# Reading a nanobody interface with a DUF1425 protein, mutation by mutation

The target is a DUF1425 domain-containing protein from Rhodospirillales: MIAIGLGLGLTACAPVPPPPAPPPTDPRVFILPDVPITADAPAVSTQAGLLRVTVRLVNRTPMDIPVVATTDWADAQGRPIRSTVSAPRRLTVPRFGDAVVDSVAPRATAAAFRVRVEFDPAAP

The starting binder is a 116-residue nanobody: QVQLQESGGGLVQAGGSLRLSCAASGNISSNMPMGWYRQAPGKEREFVAGIYRSRTFYADSVKGRFTISRDNAKNTVYLQMNSLKPEDTAVYYCAALDLSTARYYWGQGTQVTVSS

In silico complex, binder last:
Amino acid sequence: MIAIGLGLGLTACAPVPPPPAPPPTDPRVFILPDVPITADAPAVSTQAGLLRVTVRLVNRTPMDIPVVATTDWADAQGRPIRSTVSAPRRLTVPRFGDAVVDSVAPRATAAAFRVRVEFDPAAP
Amino acid sequence: QVQLQESGGGLVQAGGSLRLSCAASGNISSNMPMGWYRQAPGKEREFVAGIYRSRTFYADSVKGRFTISRDNAKNTVYLQMNSLKPEDTAVYYCAALDLSTARYYWGQGTQVTVSS
Repeated sequence: MIAIGLGLGLTACAPVPPPPAPPPTDPRVFILPDVPITADAPAVSTQAGLLRVTVRLVNRTPMDIPVVATTDWADAQGRPIRSTVSAPRRLTVPRFGDAVVDSVAPRATAAAFRVRVEFDPAAP
Repeated sequence: QVQLQESGGGLVQAGGSLRLSCAASGNISSNMPMGWYRQAPGKEREFVAGIYRSRTFYADSVKGRFTISRDNAKNTVYLQMNSLKPEDTAVYYCAALDLSTARYYWGQGTQVTVSS
């Protein structure tokens, strides 16, 4: 075996400060515990008078991660907007990469949202 | 801190089998995907197999021949390598990813040599 690291400084490590704490998880994005990805804080904007939510999902694993993302909307009083027929978004977060979930509210009365991300049950 | 120690490498004839083990110690949690990478001479390190909770993942080149498994009580991940080919010759590295810190941990590697 060729031990490329011997004598080349692979073992010459000064004490390393602890890595910074990760940013707090945004409660408006819920990634189920068995999904090995993270999310950036949602970006919220307006499109034609409707809320638009963009969530960047980050995959630091070497595995493509197929997910289903569901966005639930609520009005200013917290009442669910249940008459919406929003299809869940099916996407794959590529290995060592990211993917974007982009959702537009079904009604102008939407004032709040929650994005839920789970493994795609139809994937292997 | 997490420490990973590989074992089970060696020399084997083509068509043979080996089982690699990766013992993890330190602050191990169920929130850590674990897996195997390999690096052949002159090539980049490549993903071989991964396990996270109940899910397993394989590179196309090893599907059907390699099986990854995990013994949570022993904090050990195994790679069963069957039907070995000379192109499987490489240093095999165990890796763990802490999802909460985005930090990767690596073992020192174990040599697998498949002779024809």

The site consists mostly of target loops: a proline-rich stretch around Pro22, the segment from Pro33 to Thr38, and the segment from Arg60 to Met63. Ile65 and Phe119 contribute from strands. Much of this surface is nonpolar, with charges at Asp34 and Arg60.

Residues are numbered sequentially along each chain, without an antibody numbering scheme. All structures and binding outcomes here are computed rather than measured. Each step mutates the best design so far, called the current lead.

## Step 1: G50I

With G50I in CDR2, the nanobody is predicted to bind more weakly than the starting design. Binder Gly50 only grazes target Met63, and the isoleucine variant cannot be placed reliably on the target. There may be too little room here for a branched side chain.

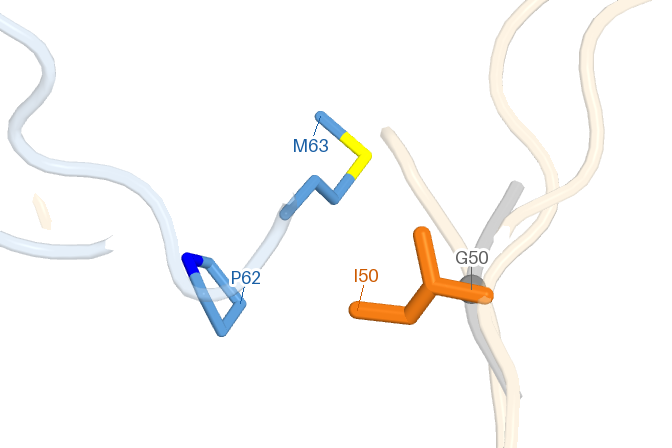
G50I beside target Pro62 and Met63, with the old side chain gray, the new one orange and target residues blue. Dashes in these pictures mark polar contacts in a single prediction; the text follows the consensus of the predictions, so the two can differ.

## Step 2: R103Q

If R103Q is made in CDR3, the current lead is expected to be outperformed as a binder. The mutation removes a positive charge, but neither side chain makes a lasting contact with the target, so the contacts do not explain the gain. R103Q is carried forward.

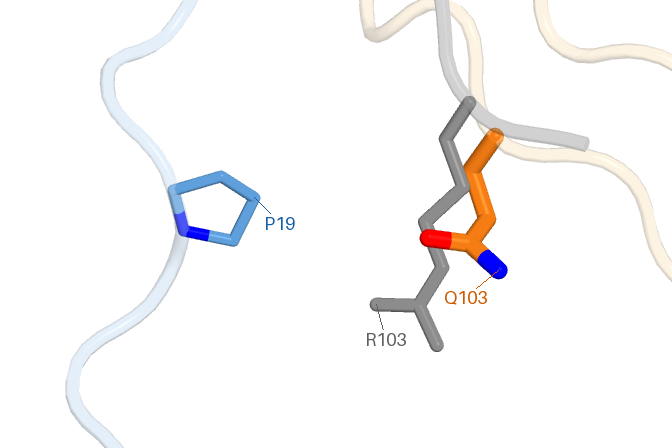
R103Q, shown with target Pro19.

## Step 3: L99R

The L99R variant should, by prediction, bind far less tightly than the current lead. Leu99 in CDR3 rests against target Pro36, whereas the arginine variant has no dependable binding position. A long, charged side chain is probably a poor partner for the nonpolar proline ring.

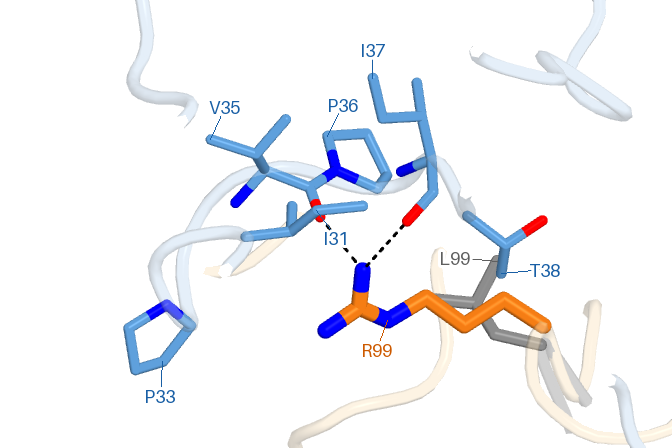
L99R near target Val35, Pro36, Ile37 and Thr38.

## Step 4: Y104F

In the Y104F variant, predicted recognition of the target is much poorer than in the current lead. Tyr104 in CDR3 hydrogen-bonds to the backbone of target Arg60; with phenylalanine, no convincing complex emerges. Only a hydroxyl is removed, which suggests that a wholly nonpolar side chain suits this position badly.

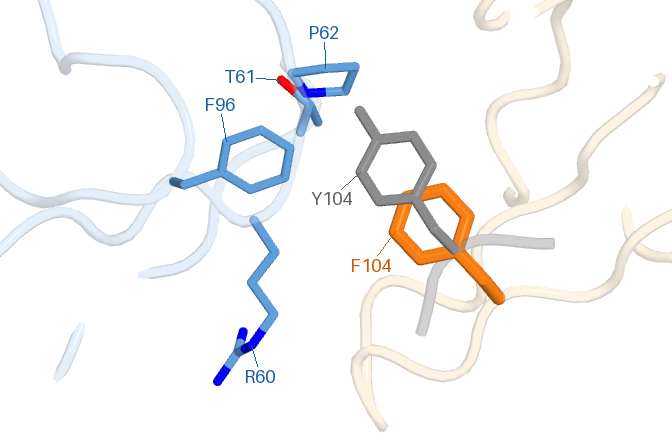
Y104F with target Arg60, Thr61, Pro62 and Phe96.

## Step 5: S100Y and A102L

With S100Y and A102L in CDR3, computed binding is weaker than for the current lead. Binder Ser100 only brushes target Pro22, while Tyr100 lies against target Pro23. Binder residue 102 meets target Arg60 as either alanine or leucine. The nanobody shifts, perhaps to accommodate the added bulk, but neither mutation can be blamed alone.

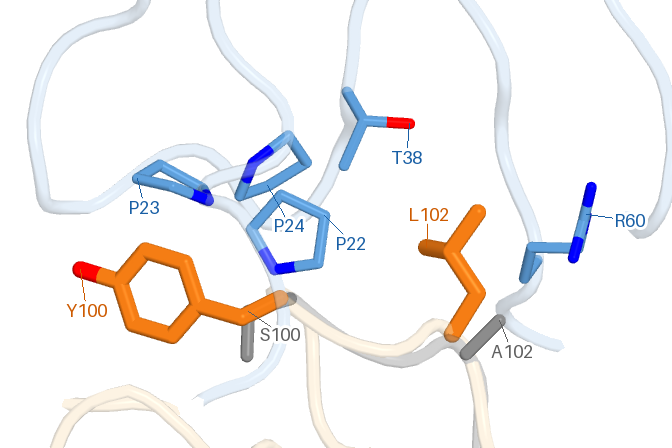
S100Y and A102L near target Pro22, Pro23 and Arg60.

## Step 6: Y52M

If Y52M goes ahead, the current lead is predicted to remain the better binder. Tyr52 in CDR2 lies across target Asp34, Val35 and Pro36 and hydrogen-bonds to the backbone of target Pro33. The methionine variant's placement is uncertain. A flexible chain probably covers this loop less well than a broad ring.

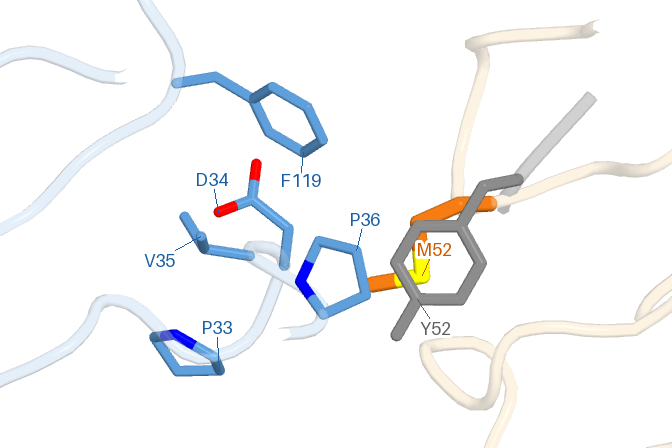
Y52M beside target residues Pro33 to Pro36.

## Step 7: L97F

The L97F variant is expected to bind much less tightly than the current lead. Leu97 in CDR3 leans on target Arg60, whose side chain offers a hydrocarbon stem as well as a charged tip. Phenylalanine yields no reliable complex, possibly because its rigid ring fits this space poorly.

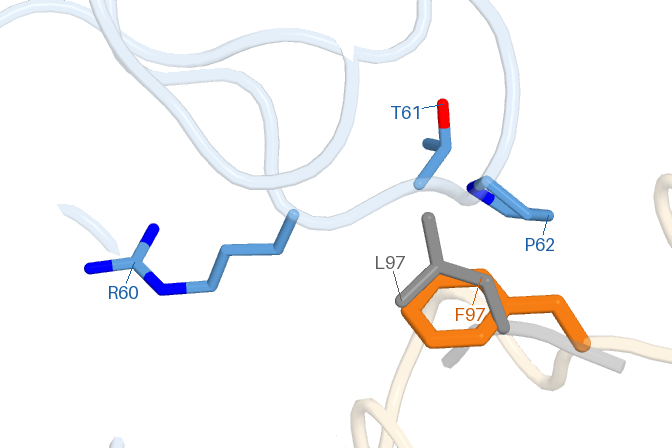
L97F with target Arg60, Thr61 and Pro62.

## Step 8: L97V

With L97V, modelled recognition is poorer than in the current lead. Binder Leu97 contacts target Arg60, but the valine variant cannot be positioned with confidence. Since both a larger and a smaller nonpolar residue lose, leucine's length and shape seem to matter.

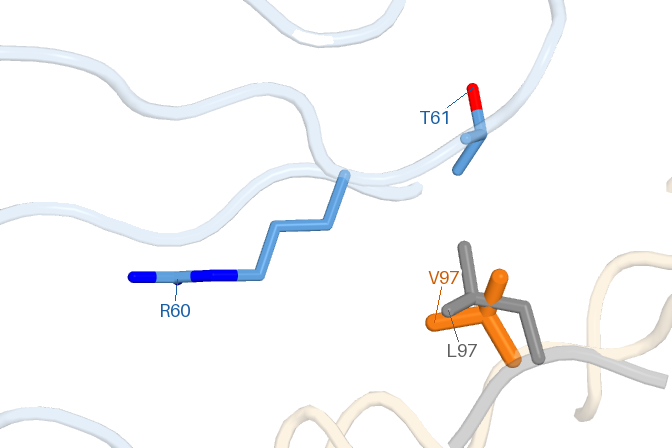
L97V beside target Arg60 and Thr61.

## Step 9: F57S and L97Y

Carrying F57S and L97Y, the nanobody is predicted to bind more weakly than the current lead. Phe57 in CDR2 contacts target Met63 and Phe119, whereas serine reaches only Met63. Binder Tyr97 keeps leucine's contact with target Arg60 and adds Thr61.

The nanobody also moves. Its framework residues Tyr37 and Phe47 pick up target Phe96 and Arg95, respectively, while its Tyr52 and Arg53 lose their hydrogen bonds to the backbone of target Pro33. The new contacts apparently do not repay the losses, though the two mutations' effects cannot be separated.

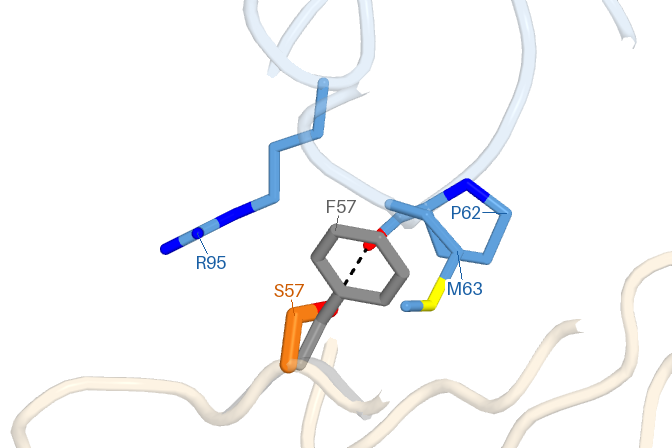
F57S near target Pro62, Met63 and Arg95, with the old binder laid onto the new pose.

## Step 10: L99I

If L99I is made, the current lead is expected to stay the stronger binder. Both side chains sit against target Pro36, so the contacts leave the loss unexplained. Isoleucine branches closer to the backbone, which may suit CDR3 less well here.

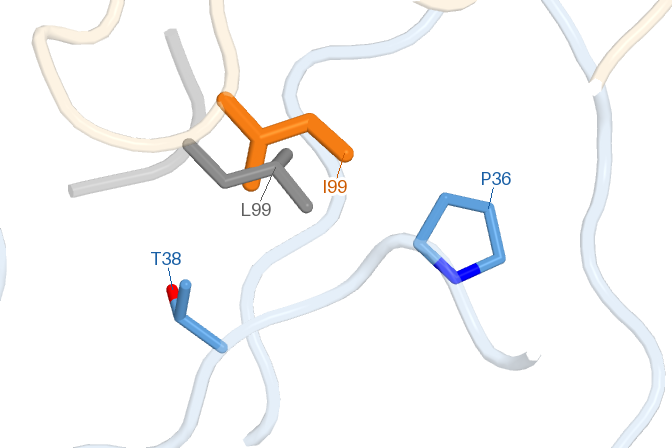
L99I with target Pro36 and Thr38.

## Step 11: P33W

The P33W variant is predicted to bind far more tightly than the current lead. The binder's own Pro33, in CDR1, scarcely reaches target Pro36. Tryptophan lies against target Pro36, Thr61 and Pro62, so its large ring probably fills space between two target loops.

Binder Phe57 also gains target Pro36, and binder Leu99 gains target Ile37 and Thr38, although binder Tyr52 loses its hydrogen bond to the target backbone. P33W joins R103Q in the current lead.

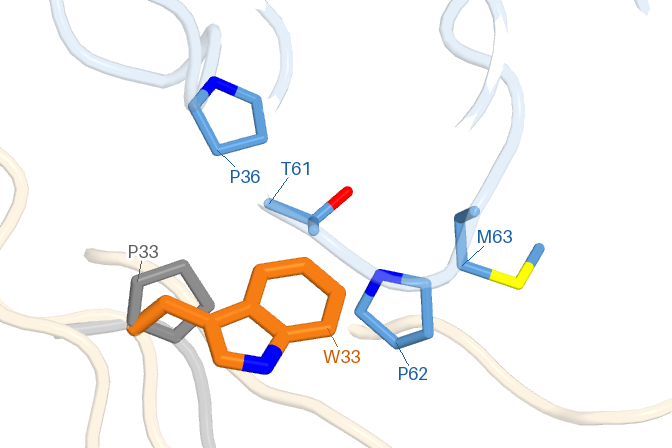
Binder mutation P33W among target Pro36, Thr61, Pro62 and Met63.

## Step 12: L97V alongside Trp33

With L97V in this new background, predicted recognition is far poorer than in the current lead. Valine hardly reaches target Arg60, against which leucine rests. Binder Leu99 gains a backbone hydrogen bond to Arg60 but leaves target Ile37 and Thr38, and binder Ala102 leaves target Pro22. Valine appears too short, even with Trp33 present.

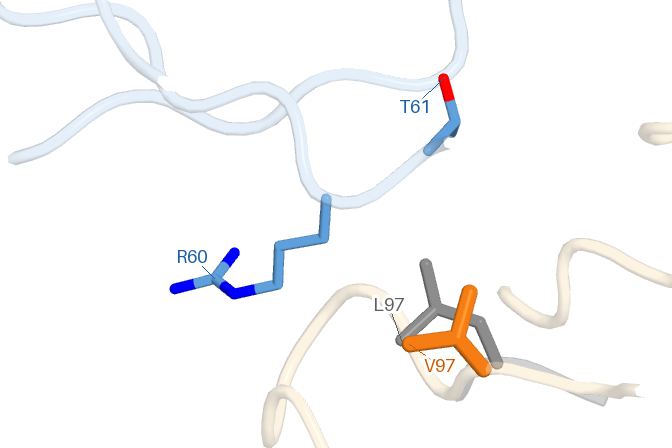
L97V, shown with target Arg60 and Thr61.

## Step 13: R53D and R55I

With R53D and R55I in CDR2, computed binding is much weaker than for the current lead. Binder Arg53 hydrogen-bonds to the backbone of target Pro33, while binder Arg55 forms a salt bridge with target Asp34 and contacts target Phe119. The variant has no trustworthy placement. Removing the salt bridge and putting a negative charge near Asp34 could both contribute.

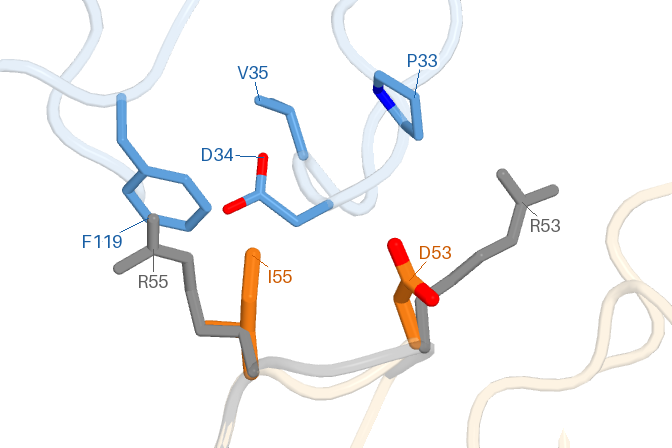
R53D and R55I near target Pro33, Asp34 and Phe119, with the variant laid onto the earlier design's pose.

## Step 14: L99P

If L99P goes ahead, the current lead is predicted to be the better binder by a wide margin. Binder Leu99 covers target Pro36, Ile37 and Thr38. Proline gives up these contacts for a backbone hydrogen bond to target Arg60. Elsewhere, binder Tyr104 gains target Phe96, and binder Ala102 loses target Pro22. Proline probably lacks the necessary reach and may also constrain the loop.

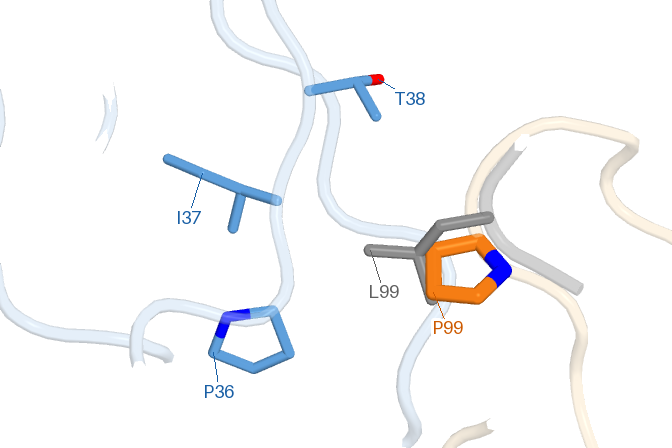
L99P beside target Pro36, Ile37 and Thr38.

## Step 15: Y52W

The Y52W variant is expected to bind about as well as the current lead. Tryptophan covers target Asp34, Val35 and Pro36 as tyrosine does, and adds a hydrogen bond to the backbone of target Pro33. However, binder Arg53 loses its bond to that backbone, and binder Phe57 loses target Pro36. Either aromatic residue seems adequate, and Tyr52 stays.

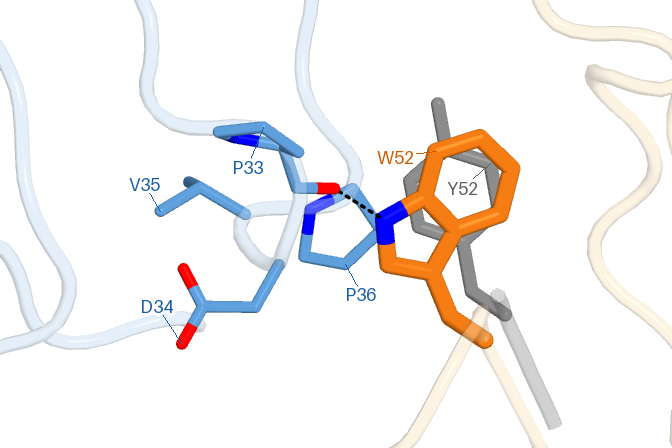
Y52W along target residues Pro33 to Pro36.

## Step 16: S54T

In the S54T variant, modelled recognition roughly equals that of the current lead. This CDR2 residue only skims target Asp34 in either form, so the extra methyl group appears to contribute little. Ser54 is retained.

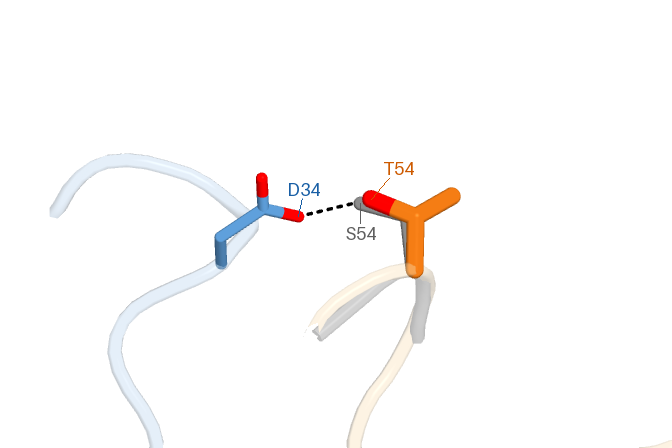
S54T near target Asp34.

## Step 17: L97E and T101L

With L97E and T101L in CDR3, the nanobody is predicted to bind more weakly than the current lead. Glutamate keeps leucine's contact with target Arg60, but no salt bridge appears despite the opposite charges. Binder Leu101 settles against target Pro22, where threonine only skirts the stretch from Pro19 to Pro22.

Meanwhile, binder Leu99 loses target Ile37 and Thr38, and binder Ala102 loses Pro22. Either mutation, or both, could cause the decline.

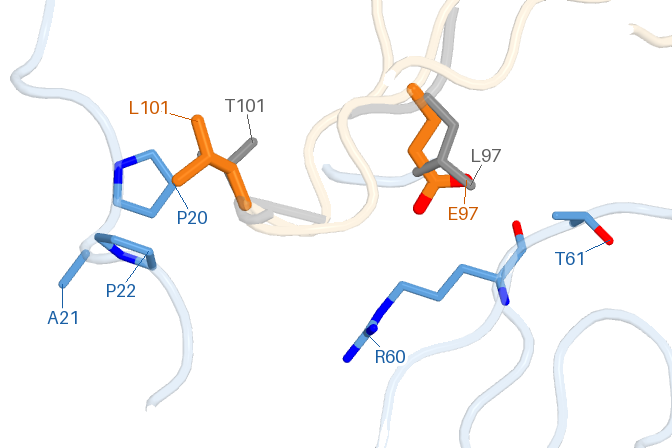
L97E and T101L near target Pro22 and Arg60, with the old binder laid onto the new pose.

## Step 18: R53H and Y104Q

If R53H and Y104Q are made together, the variant is expected to outperform the current lead as a binder. Binder His53 keeps arginine's hydrogen bond to the backbone of target Pro33 and also nestles against target Pro33 and Asp34. Binder Gln104 loses tyrosine's bond to the backbone of target Arg60 and makes no persistent target contact.

Within CDR3, Leu99 gains a backbone hydrogen bond to Arg60 while leaving target Ile37 and Thr38, and Thr101 replaces Ala102 against target Pro22. The Tyr104 bond is therefore dispensable in this setting, and glutamine, unlike the phenylalanine of step 4, remains polar. Neither mutation can take the credit alone, and both are carried forward.

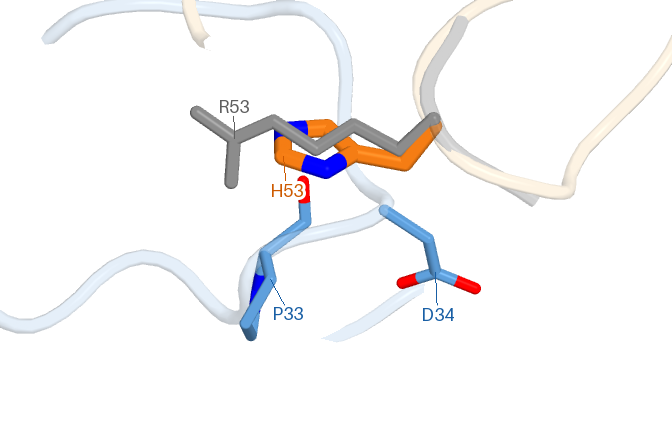
R53H beside target Pro33 and Asp34.

## Step 19: S100L

The S100L variant is predicted to bind about as tightly as the current lead. Binder Ser100 lightly brushes target Pro22 and Pro23, while leucine rests against target Pro23 and Thr38. The added contact brings no clear benefit, so Ser100 stays.

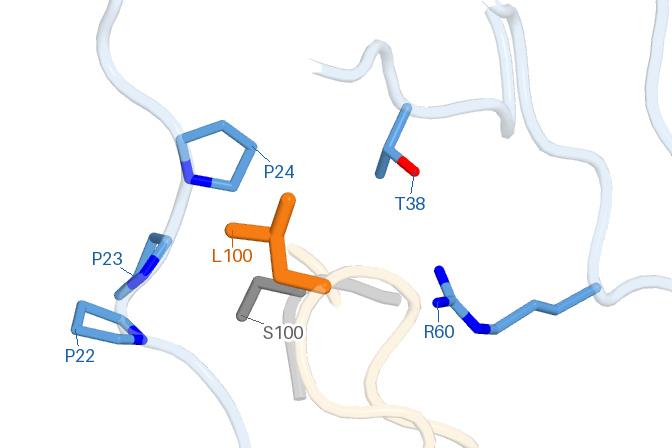
S100L near target Pro22, Pro23 and Thr38.

## The resulting design: P33W, R53H, R103Q and Y104Q

The best design overall comes from step 18. Its interface is modelled with confidence, and it is predicted to bind far better than the starting nanobody.

Its sequence is: QVQLQESGGGLVQAGGSLRLSCAASGNISSNMWMGWYRQAPGKEREFVAGIYHSRTFYADSVKGRFTISRDNAKNTVYLQMNSLKPEDTAVYYCAALDLSTAQQYWGQGTQVTVSS

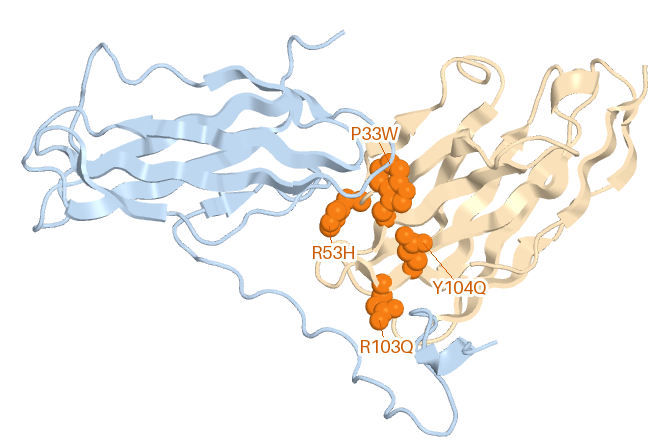
The whole final complex, with the target pale blue, the binder pale orange and the side chains changed by P33W, R53H, R103Q and Y104Q as orange spheres.

## What this target wants from a binder

The predictions favor aromatic side chains around target Pro36 and Pro62. Binder Trp33 spans both and gives the clearest gain from a single mutation. Framework Tyr37 and Phe47 also meet Pro62, while binder Phe57 covers target Pro36, Met63, Ile65 and Phe119. At binder position 52, tyrosine and tryptophan both serve.

Around target Pro33 and Asp34, the favored design keeps a hydrogen bond from binder His53 and a salt bridge from binder Arg55. In CDR3, leucine is preferred both at 97, against target Arg60, and at 99, against target Pro36. Glutamine is favored over arginine at binder position 103 for no evident structural reason, and 104 seems to need a polar group, although glutamine there is tested only together with His53.

The predictions argue against isoleucine at binder position 50, methionine at 52, phenylalanine at 104, the R53D and R55I pair, and the tested replacements of Leu97 and Leu99, even close relatives. Larger side chains at binder positions 100 to 102 bring no predicted gain in the variants tried, so an added contact is not sufficient reason to keep a mutation.